# Reading the interface between a minibinder and RapZ

An aspartate at the end of a strand marks this site on the RNase adapter RapZ from Eubacteriales. Three residues of the starting minibinder, a chain of 76 residues, form hydrogen bonds to it, and beside it lies a largely hydrophobic surface. All structures here are predictions, and all effects on binding are computed from them rather than measured.

Target sequence: MELVILTGMSGAGKSIAVDFLEDLGYFCIDNLPPQLLSNLVRTFTAGQGGEGFGVRKAAFVIDVRSAEFFNGTIQALHELDDEHIPYRIIFLDCQDQILISRYKQSRRNHPMGEKIGIVQALADERARLAPLRNMATQVIDTSGLTPRQLRDYLYRQLGDGSGLDERLSVLVESFGFKYGIPADCDEVMDVRFIPNPYYDEKLRPFCGLDQEIREVVLAHPETQTFLAKTLDLLTFVLPYHLREGKVRFTVGVGCTGGRHRSVALAEEVAARLKTAGYRVLVEHRDIDKDPRYKLSRQA

Starting binder: MKSRGKEFTKEEEEEIRRLGRIELRKPKKLVKKVKDKELKENLEVILDWFEKYGDDYADAPSIMALIRKGVEGLLR

Computed backbone of the complex, before any changes:
Amino acid sequence: MELVILTGMSGAGKSIAVDFLEDLGYFCIDNLPPQLLSNLVRTFTAGQGGEGFGVRKAAFVIDVRSAEFFNGTIQALHELDDEHIPYRIIFLDCQDQILISRYKQSRRNHPMGEKIGIVQALADERARLAPLRNMATQVIDTSGLTPRQLRDYLYRQLGDGSGLDERLSVLVESFGFKYGIPADCDEVMDVRFIPNPYYDEKLRPFCGLDQEIREVVLAHPETQTFLAKTLDLLTFVLPYHLREGKVRFTVGVGCTGGRHRSVALAEEVAARLKTAGYRVLVEHRDIDKDPRYKLSRQA
Amino acid sequence: MKSRGKEFTKEEEEEIRRLGRIELRKPKKLVKKVKDKELKENLEVILDWFEKYGDDYADAPSIMALIRKGVEGLLR
């Protein structure tokens, strides 16, 4: 049972977020009377195994309301806490100047704006929503987000296990330093510290796609330590780049010639990122640039 | 009456009220057959609230339809 409280500033994107939560299978309920919240949640979690009513995901959408409504809502959430029912609060925030611009363009009135100017209406709304904002599991600043980017962000945050955004591609690109660093890399990894297999005559005819090279390169303890640290770094930063709206992230892996170590490690980094759930493409920019090796490469 | 930022016409409000009244009748009868005392009590609180105040709540028909379907499935 997944419970979301969706709230935020009027004009910050709540309607877009609701539409997307419905697409993810959330049963969305707008401004439920607070005295019913605990009863409805108990109903959704009741029955045999907590699935008796077929609601696995519910979202309670909260707009600006009276102080009594907000106090009642906060009390209802405390009742859920006392019953150890997990929930999260997502607060959509946006800079006032952007909200003012959106109201001017949309012809919608702020819920309070009819009686006071829009600047004071926004200030009053912030004051009323402050307790929920302070309780929020996540505060999302929508100031720089398009509707598509907000949906992509929510997909990554709320998608279970399959939560990769299909718009993001991670490119793992092997290269040779003697041919220059690719201009499109967001991260560059220098793997020249790994013993060079070129100096083993038995290995010279092969490239990093061949098992013979992969086994030798991956067997070094320093290679395994590098892979662990690199994956830890990449899996840490990639979610942040996704939240910024990046659609491509390029990891360059370089050795001297771009044929042995960098190719083997690029394949392994890509494989481990795929196992971690990322959409990954692999390119070996320089694997065939040395004429001596073109005829030895296997498909 | 408002839902998700949408204001309804008077005709739309009457249709929502009509659907809510229709969707209230069957679950009130079915809940009496629910054996789980805690579930029955929770449902009665919800349905009593909608009987008294549901005409002015836009999501009432959808919530009551969900309750009806859930109780029908439970009683099969």

That aspartate is target D30, and its binder partners are the loop residues R4 and Y57, along with D59 in helix 3. The binder's helix 2 lies along the target helix bearing L36, N39 and T43, while its helix 3 covers target F27, I29 and F44. Each mutant is made from and compared with the working design, the best sequence up to that point.

## The helices and the N-terminal loop

The first mutant carries K69→R in binder helix 3, where the lysine has no lasting contact with RapZ. It performs about the same in silico, and the starting sequence remains the working design. The arginine finds no regular partner either, so the change probably just trades one positive side chain for another outside the interface.

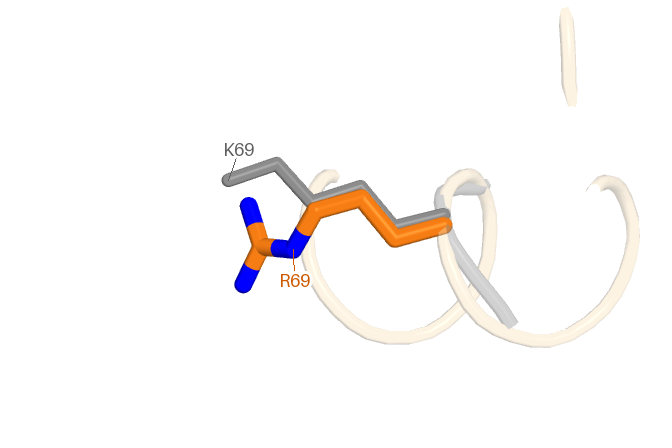
Binder K69→R, with the old side chain gray and the new one orange; target residues are blue in close-ups, but none is near enough to appear here. Here and below, any dashes link polar atoms that lie close in one sampled model; only those that persist from model to model count as bonds in the text.

The next mutant pairs L39→I in helix 2 with A65→S in helix 3. Binder L39 rests against target T43 and A46, while A65 has no consistent partner. The pair underperforms badly in silico and is dropped. I39 keeps target A46 but loses T43, and S65 remains unengaged. Isoleucine branches closer to the backbone than leucine and may fit this spot poorly, although the serine could also weaken its helix.

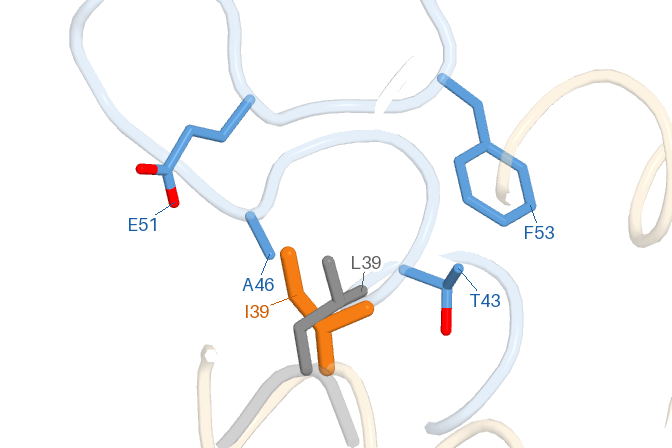
Binder L39→I beside target T43, A46, E51 and F53.

R4→T comes together with L39→F, again replacing the leucine that meets target T43 and A46. Binder R4 lies against target V18 and D30, forms a salt bridge with E22, hydrogen-bonds to the backbone of C28, and uses its own backbone to bond to D30. These changes are expected to reduce affinity greatly. T4 holds none of those contacts, F39 touches target T43 and F53, and the binder shifts, losing the bond from its Y57 to D30 and the contact of its V71 with F53. Losing the arginine's network is a plausible cause, but the bulkier F39 may contribute.

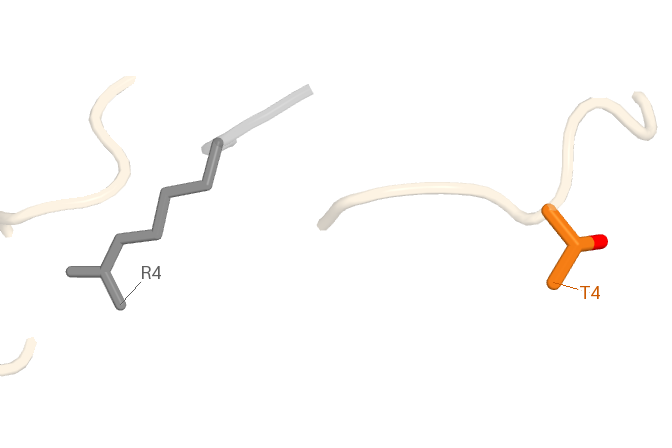
Binder R4→T, with the old binder overlaid on the new pose and no target residue near enough to draw.

R4→W alters the same arginine alone, the partner of target V18, E22, C28 and D30. This mutant underperforms by a wide margin in silico, so R4 stays. The tryptophan settles on no target residue. Bulk seems a poor substitute for a flexible, positively charged side chain that can reach both a carboxylate and a backbone carbonyl.

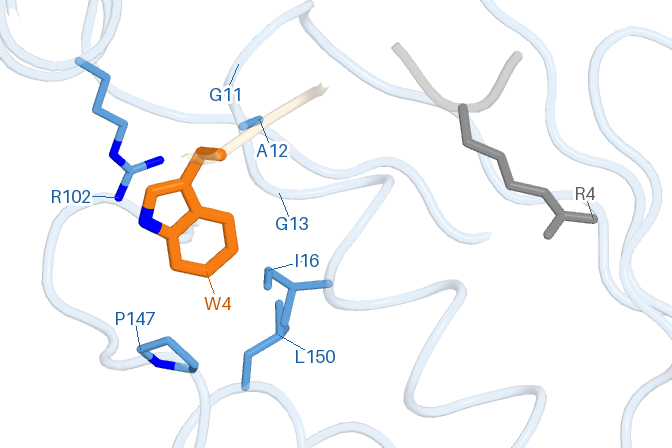
Binder R4→W, with the old binder overlaid on the new pose, near target G11, A12, G13, I16, R102, P147 and L150.

## Around target R42 and F53

S3→R in the loop is combined with N42→D in helix 2. Binder S3 only grazes target D30, while binder N42 hydrogen-bonds to target N39 and leans on R42. The mutant outperforms the working design in silico, and both changes are carried forward. R3 now lies against D30. D42 keeps the hydrogen bond, packs against both target N39 and R42, and adds a salt bridge to R42. Gaining a complementary charge with little change in shape is an attractive explanation, though the contribution of R3 cannot be separated from it.

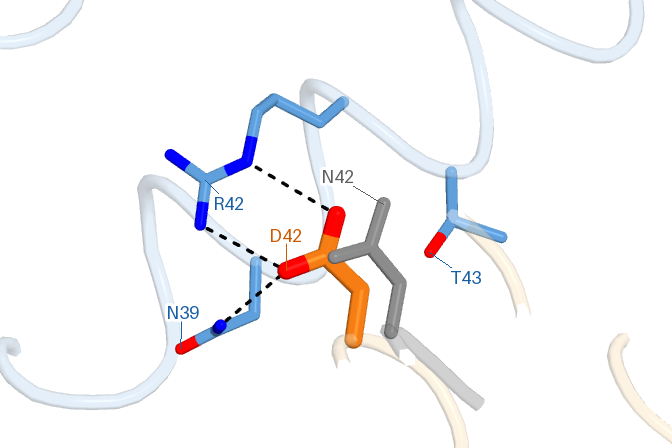
Binder N42→D with target N39, R42 and T43.

Another mutant joins R4→I to L39→Y. At this stage binder R4 engages target V18, E22 and D30, and binder L39 touches target T43, A46 and F53. A large drop in affinity is predicted, and neither change is kept. The binder cannot be placed reliably on RapZ, so there are no new contacts to interpret. The lost charge and the added ring could each be responsible.

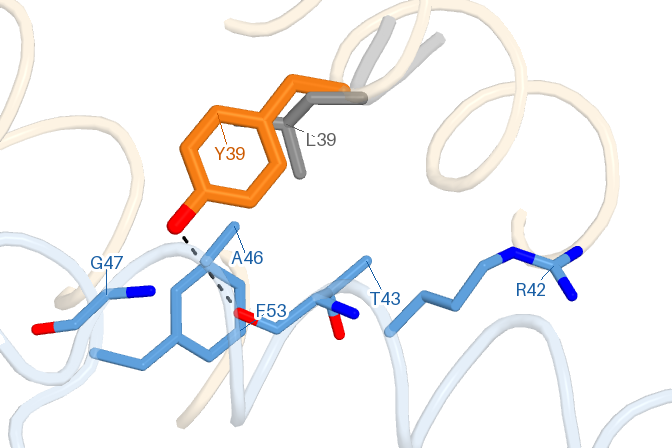
Binder L39→Y among target R42, T43, A46, G47 and F53.

V71→I adds one carbon to a helix 3 side chain that sits against target F53. The change is expected to enhance affinity, and I71 joins the working design. Yet in this model the isoleucine only brushes F53, so the contacts do not explain the gain.

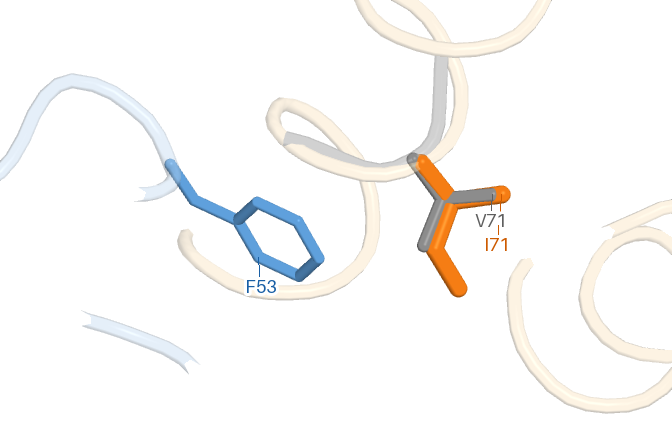
Binder V71→I near target F53, with the old binder overlaid on the new pose.

R3→M arrives with G70→Y in helix 3. Binder R3 rests on target D30, and G70 scarcely reaches target F53. In silico the mutant underperforms severely and is set aside. Y70 contacts target T43, F44, F53 and V55 and bonds to the T43 backbone, but M3 has no stable partner and the binder moves. Its R4 loses V18, E22 and D30 and ends up near the like-charged target R65. The tyrosine may win local contacts at the cost of the overall fit, although M3 could also loosen the loop.

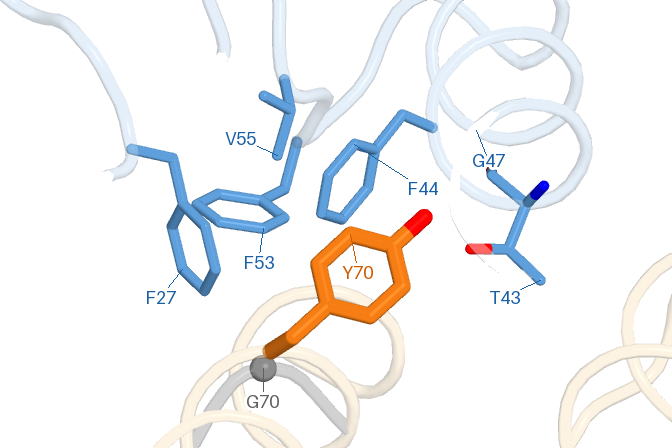
Binder G70→Y, with the old binder overlaid on the new pose, among target F27, T43, F44, G47, F53 and V55.

## Along binder helix 2

D42→Y replaces the aspartate that hydrogen-bonds to target N39 and pairs with the charge of target R42. Predicted affinity falls, and D42 is retained. The tyrosine still lies against both residues, and binder W49 picks up target Q35, but the hydrogen bond and salt bridge are gone. This single change suggests that packing alone does not replace the polar interactions here.

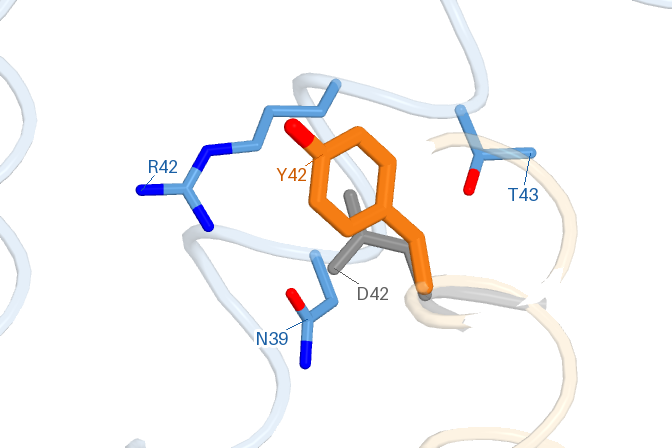
Binder D42→Y facing target N39, R42 and T43.

L47→V shortens a helix 2 side chain that makes no persistent contact with RapZ. Expected affinity is essentially unchanged, and the working design keeps its leucine. The valine is likewise unengaged, which probably explains why the swap matters so little.

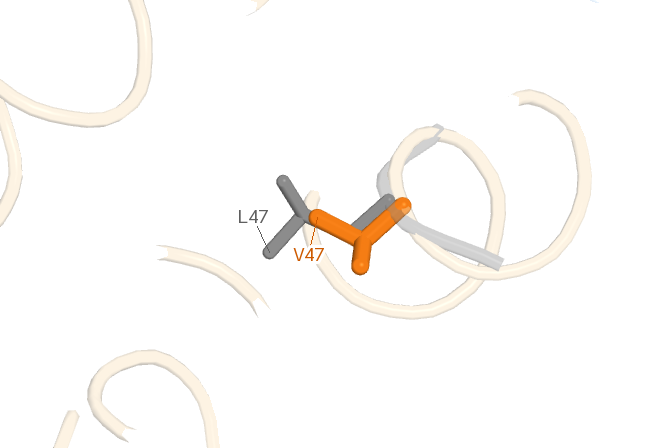
Binder L47→V, with no target residue within drawing distance.

I46→K puts a charge where binder isoleucine nestles against target N39 and L40. The mutant underperforms heavily in silico and is discarded. No trustworthy arrangement of the complex emerges. A likely reason is that lysine would have to give up water around its charged group to occupy a spot beside a hydrophobic leucine.

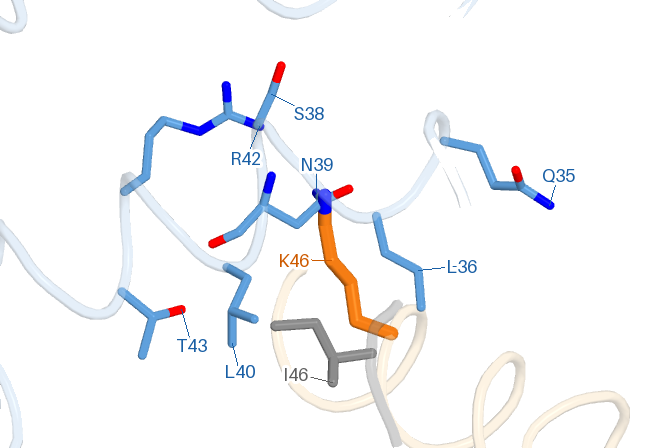
Binder I46→K, overlaid on the working design's pose, with target Q35, L36, S38, N39, L40, R42 and T43.

D42→W and D59→I exchange two binder aspartates for hydrophobic residues. D42 has its polar links to target N39 and R42, and D59 bonds to the backbone of target D30. Together the changes are expected to reduce affinity sharply, so neither is adopted. The binder's position is too uncertain to assign contacts. Neither new side chain can reproduce a carboxylate's interactions, but how the damage divides between them is unknown.

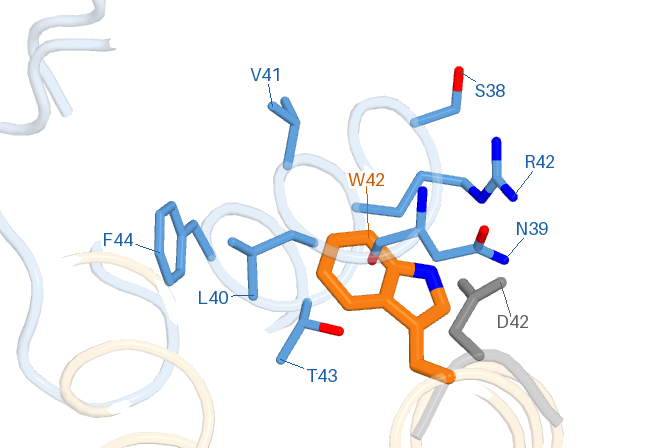
Binder D42→W, overlaid on the working design's pose, beside the target stretch from S38 to F44.

V45→I and F50→V both fall in helix 2, where V45 touches target N39 and F50 covers target L36. This mutant underperforms the working design in silico. I45 still meets N39, and binder L43 gains target T43, but V50 no longer reaches L36. The missing aromatic ring is the more obvious suspect, although neither change is tested alone.

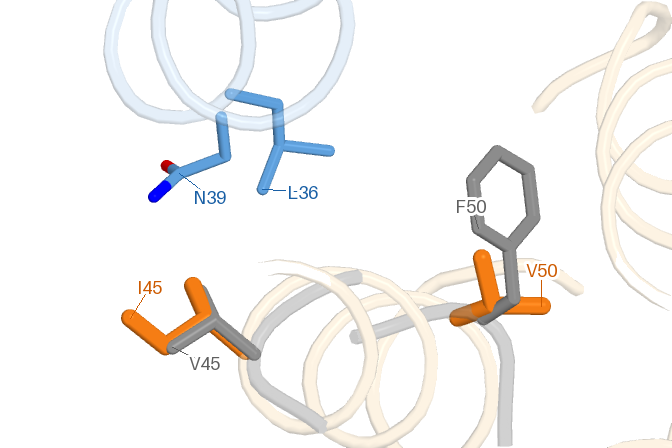
Binder V45→I and F50→V with target L36 and N39.

## The target's D30 strand and its neighbours

R3→I and R4→L remove two positive charges from the binder's loop. In the working design R3 lies on target D30, while R4 touches V18, forms salt bridges with D19 and E22, and bonds through its backbone to D30. The pair is expected to reduce affinity and is not kept. I3 still contacts D30, and L4 preserves the backbone bond while fitting against target S15, V18, D30 and V61. The salt bridges vanish, however, which suggests that hydrophobic contact does not fully repay lost charge pairing on this acidic patch.

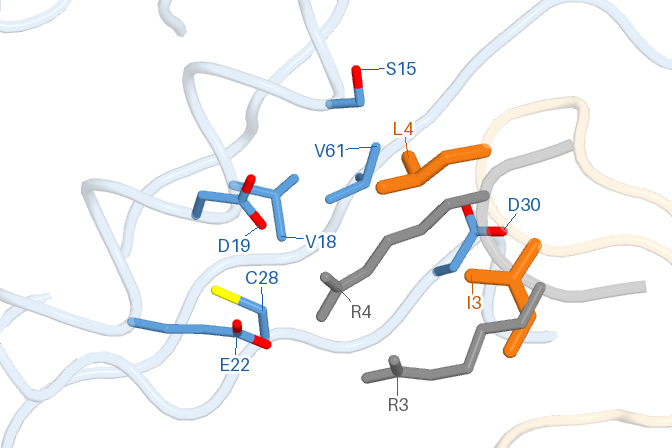
Binder R3→I and R4→L with target S15, V18, D19, E22, C28, D30 and V61.

In helix 3, D59→E lengthens one side chain and L66→V shortens another. D59 bonds to the backbone of target D30, and L66 sits against target F27, F44 and V55. The result outperforms the working design in silico and takes its place. E59 keeps the bond and adds packing against target I29 and D30, while V66 retains F27 and F44 but gives up V55. Binder R4 also regains its bond to the C28 backbone and its packing against D30, and binder L43 meets target T43. Glutamate's longer reach and valine's smaller size may each help the binder settle against the strand.

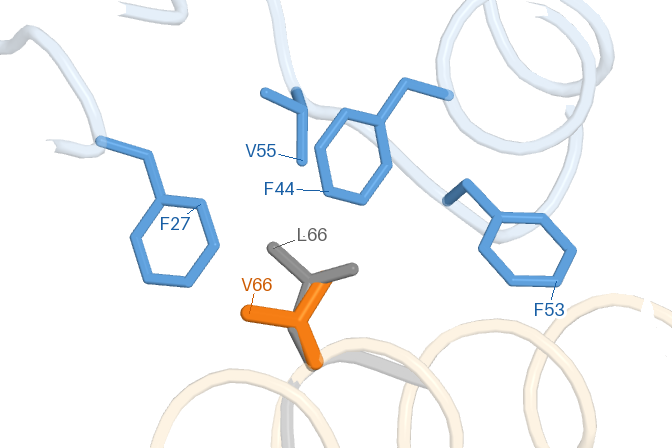
Binder L66→V with target F27, F44, F53 and V55.

L39→V and E59→G trim two binder side chains, the leucine on target T43 and A46 and the glutamate on target I29 and D30. Lower affinity is predicted, and both changes are left behind. V39 reaches only A46, and G59 has no dependable contact. Binder I63 gains target L40, but R4 loses its C28 bond and D30 packing, and Y57 loses target N31. Both trims remove contact surface, and glycine may also make helix 3 less stable.

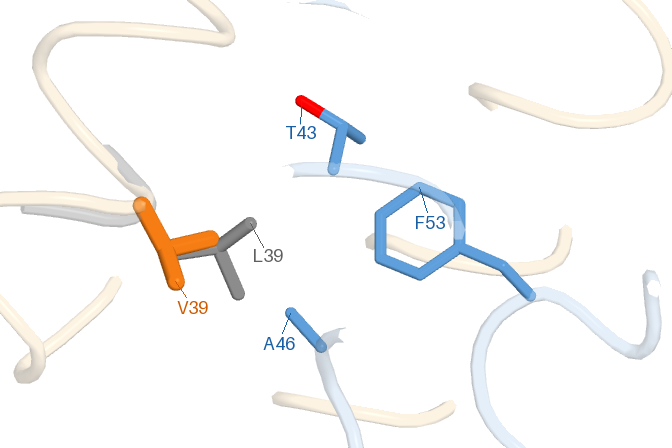
Binder L39→V beside target T43, A46 and F53.

W49→Y swaps aromatic residues in helix 2, where tryptophan lies over target P33 and L36. The mutant underperforms in silico, so W49 remains. Tyrosine keeps both partners and adds target Q35, and binder I63 gains target L40. Meanwhile binder R4 loses its C28 bond and D30 packing, and binder L43 leaves target T43. The local contacts do not account for the result; perhaps the larger ring helps seat the whole binder.

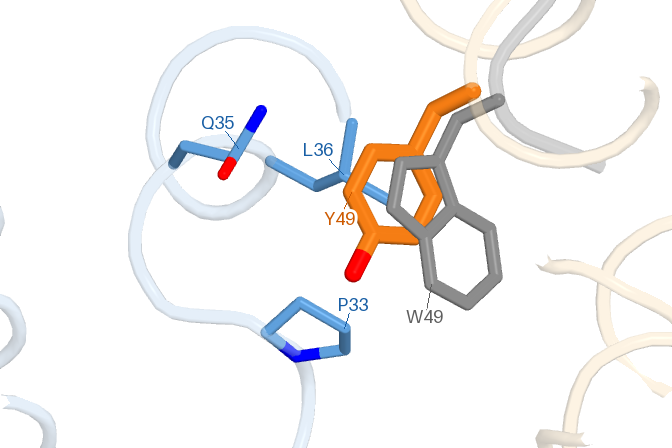
Binder W49→Y with target P33, Q35 and L36.

## The whole interface

The best design overall carries S3→R, N42→D, D59→E, L66→V and V71→I. It far outperforms the starting binder in silico, and its interface is predicted with confidence. In this model, binder R3 joins R4 in a salt bridge to target E22, and I71 rests against target F53.

Final binder: MKRRGKEFTKEEEEEIRRLGRIELRKPKKLVKKVKDKELKEDLEVILDWFEKYGDDYAEAPSIMAVIRKGIEGLLR

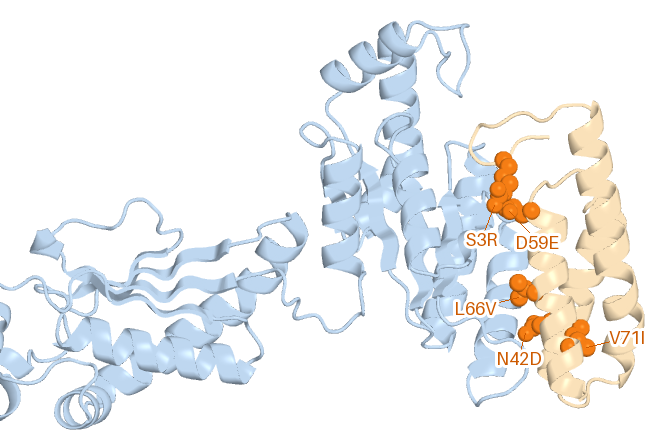
The final complex, with RapZ pale blue, the binder pale orange, and side chains that differ from the start as orange spheres.

The predictions favor a binder that surrounds hydrophobic packing with well-matched polar contacts. Near target E22 and D30, they favor arginine at binder position 4, since every mutant that replaces it falls behind. They also favor aspartate at 42, facing target N39 and R42, and an acidic residue at 59 to reach the D30 backbone. Glutamate at 59, arginine at 3 and valine at 66 all belong to the best design, though each enters as half of a pair. Binder Y57 also bonds to the target backbone but is never varied.

On the hydrophobic face, the predictions favor isoleucine at binder position 46 against target L40, tryptophan at 49 over P33 and L36, and isoleucine at 71 near F53. Paired changes give weaker support for keeping leucine at 39 and phenylalanine at 50, while positions 47 and 69 tolerate the conservative swaps tried. The changes to avoid are those that put a charge at 46, trade the charged contacts for hydrophobic bulk, or trim side chains until they lose all their partners. A large ring at 70 also calls for caution, because new contacts at one position can come with a poorer predicted fit across the rest of the site.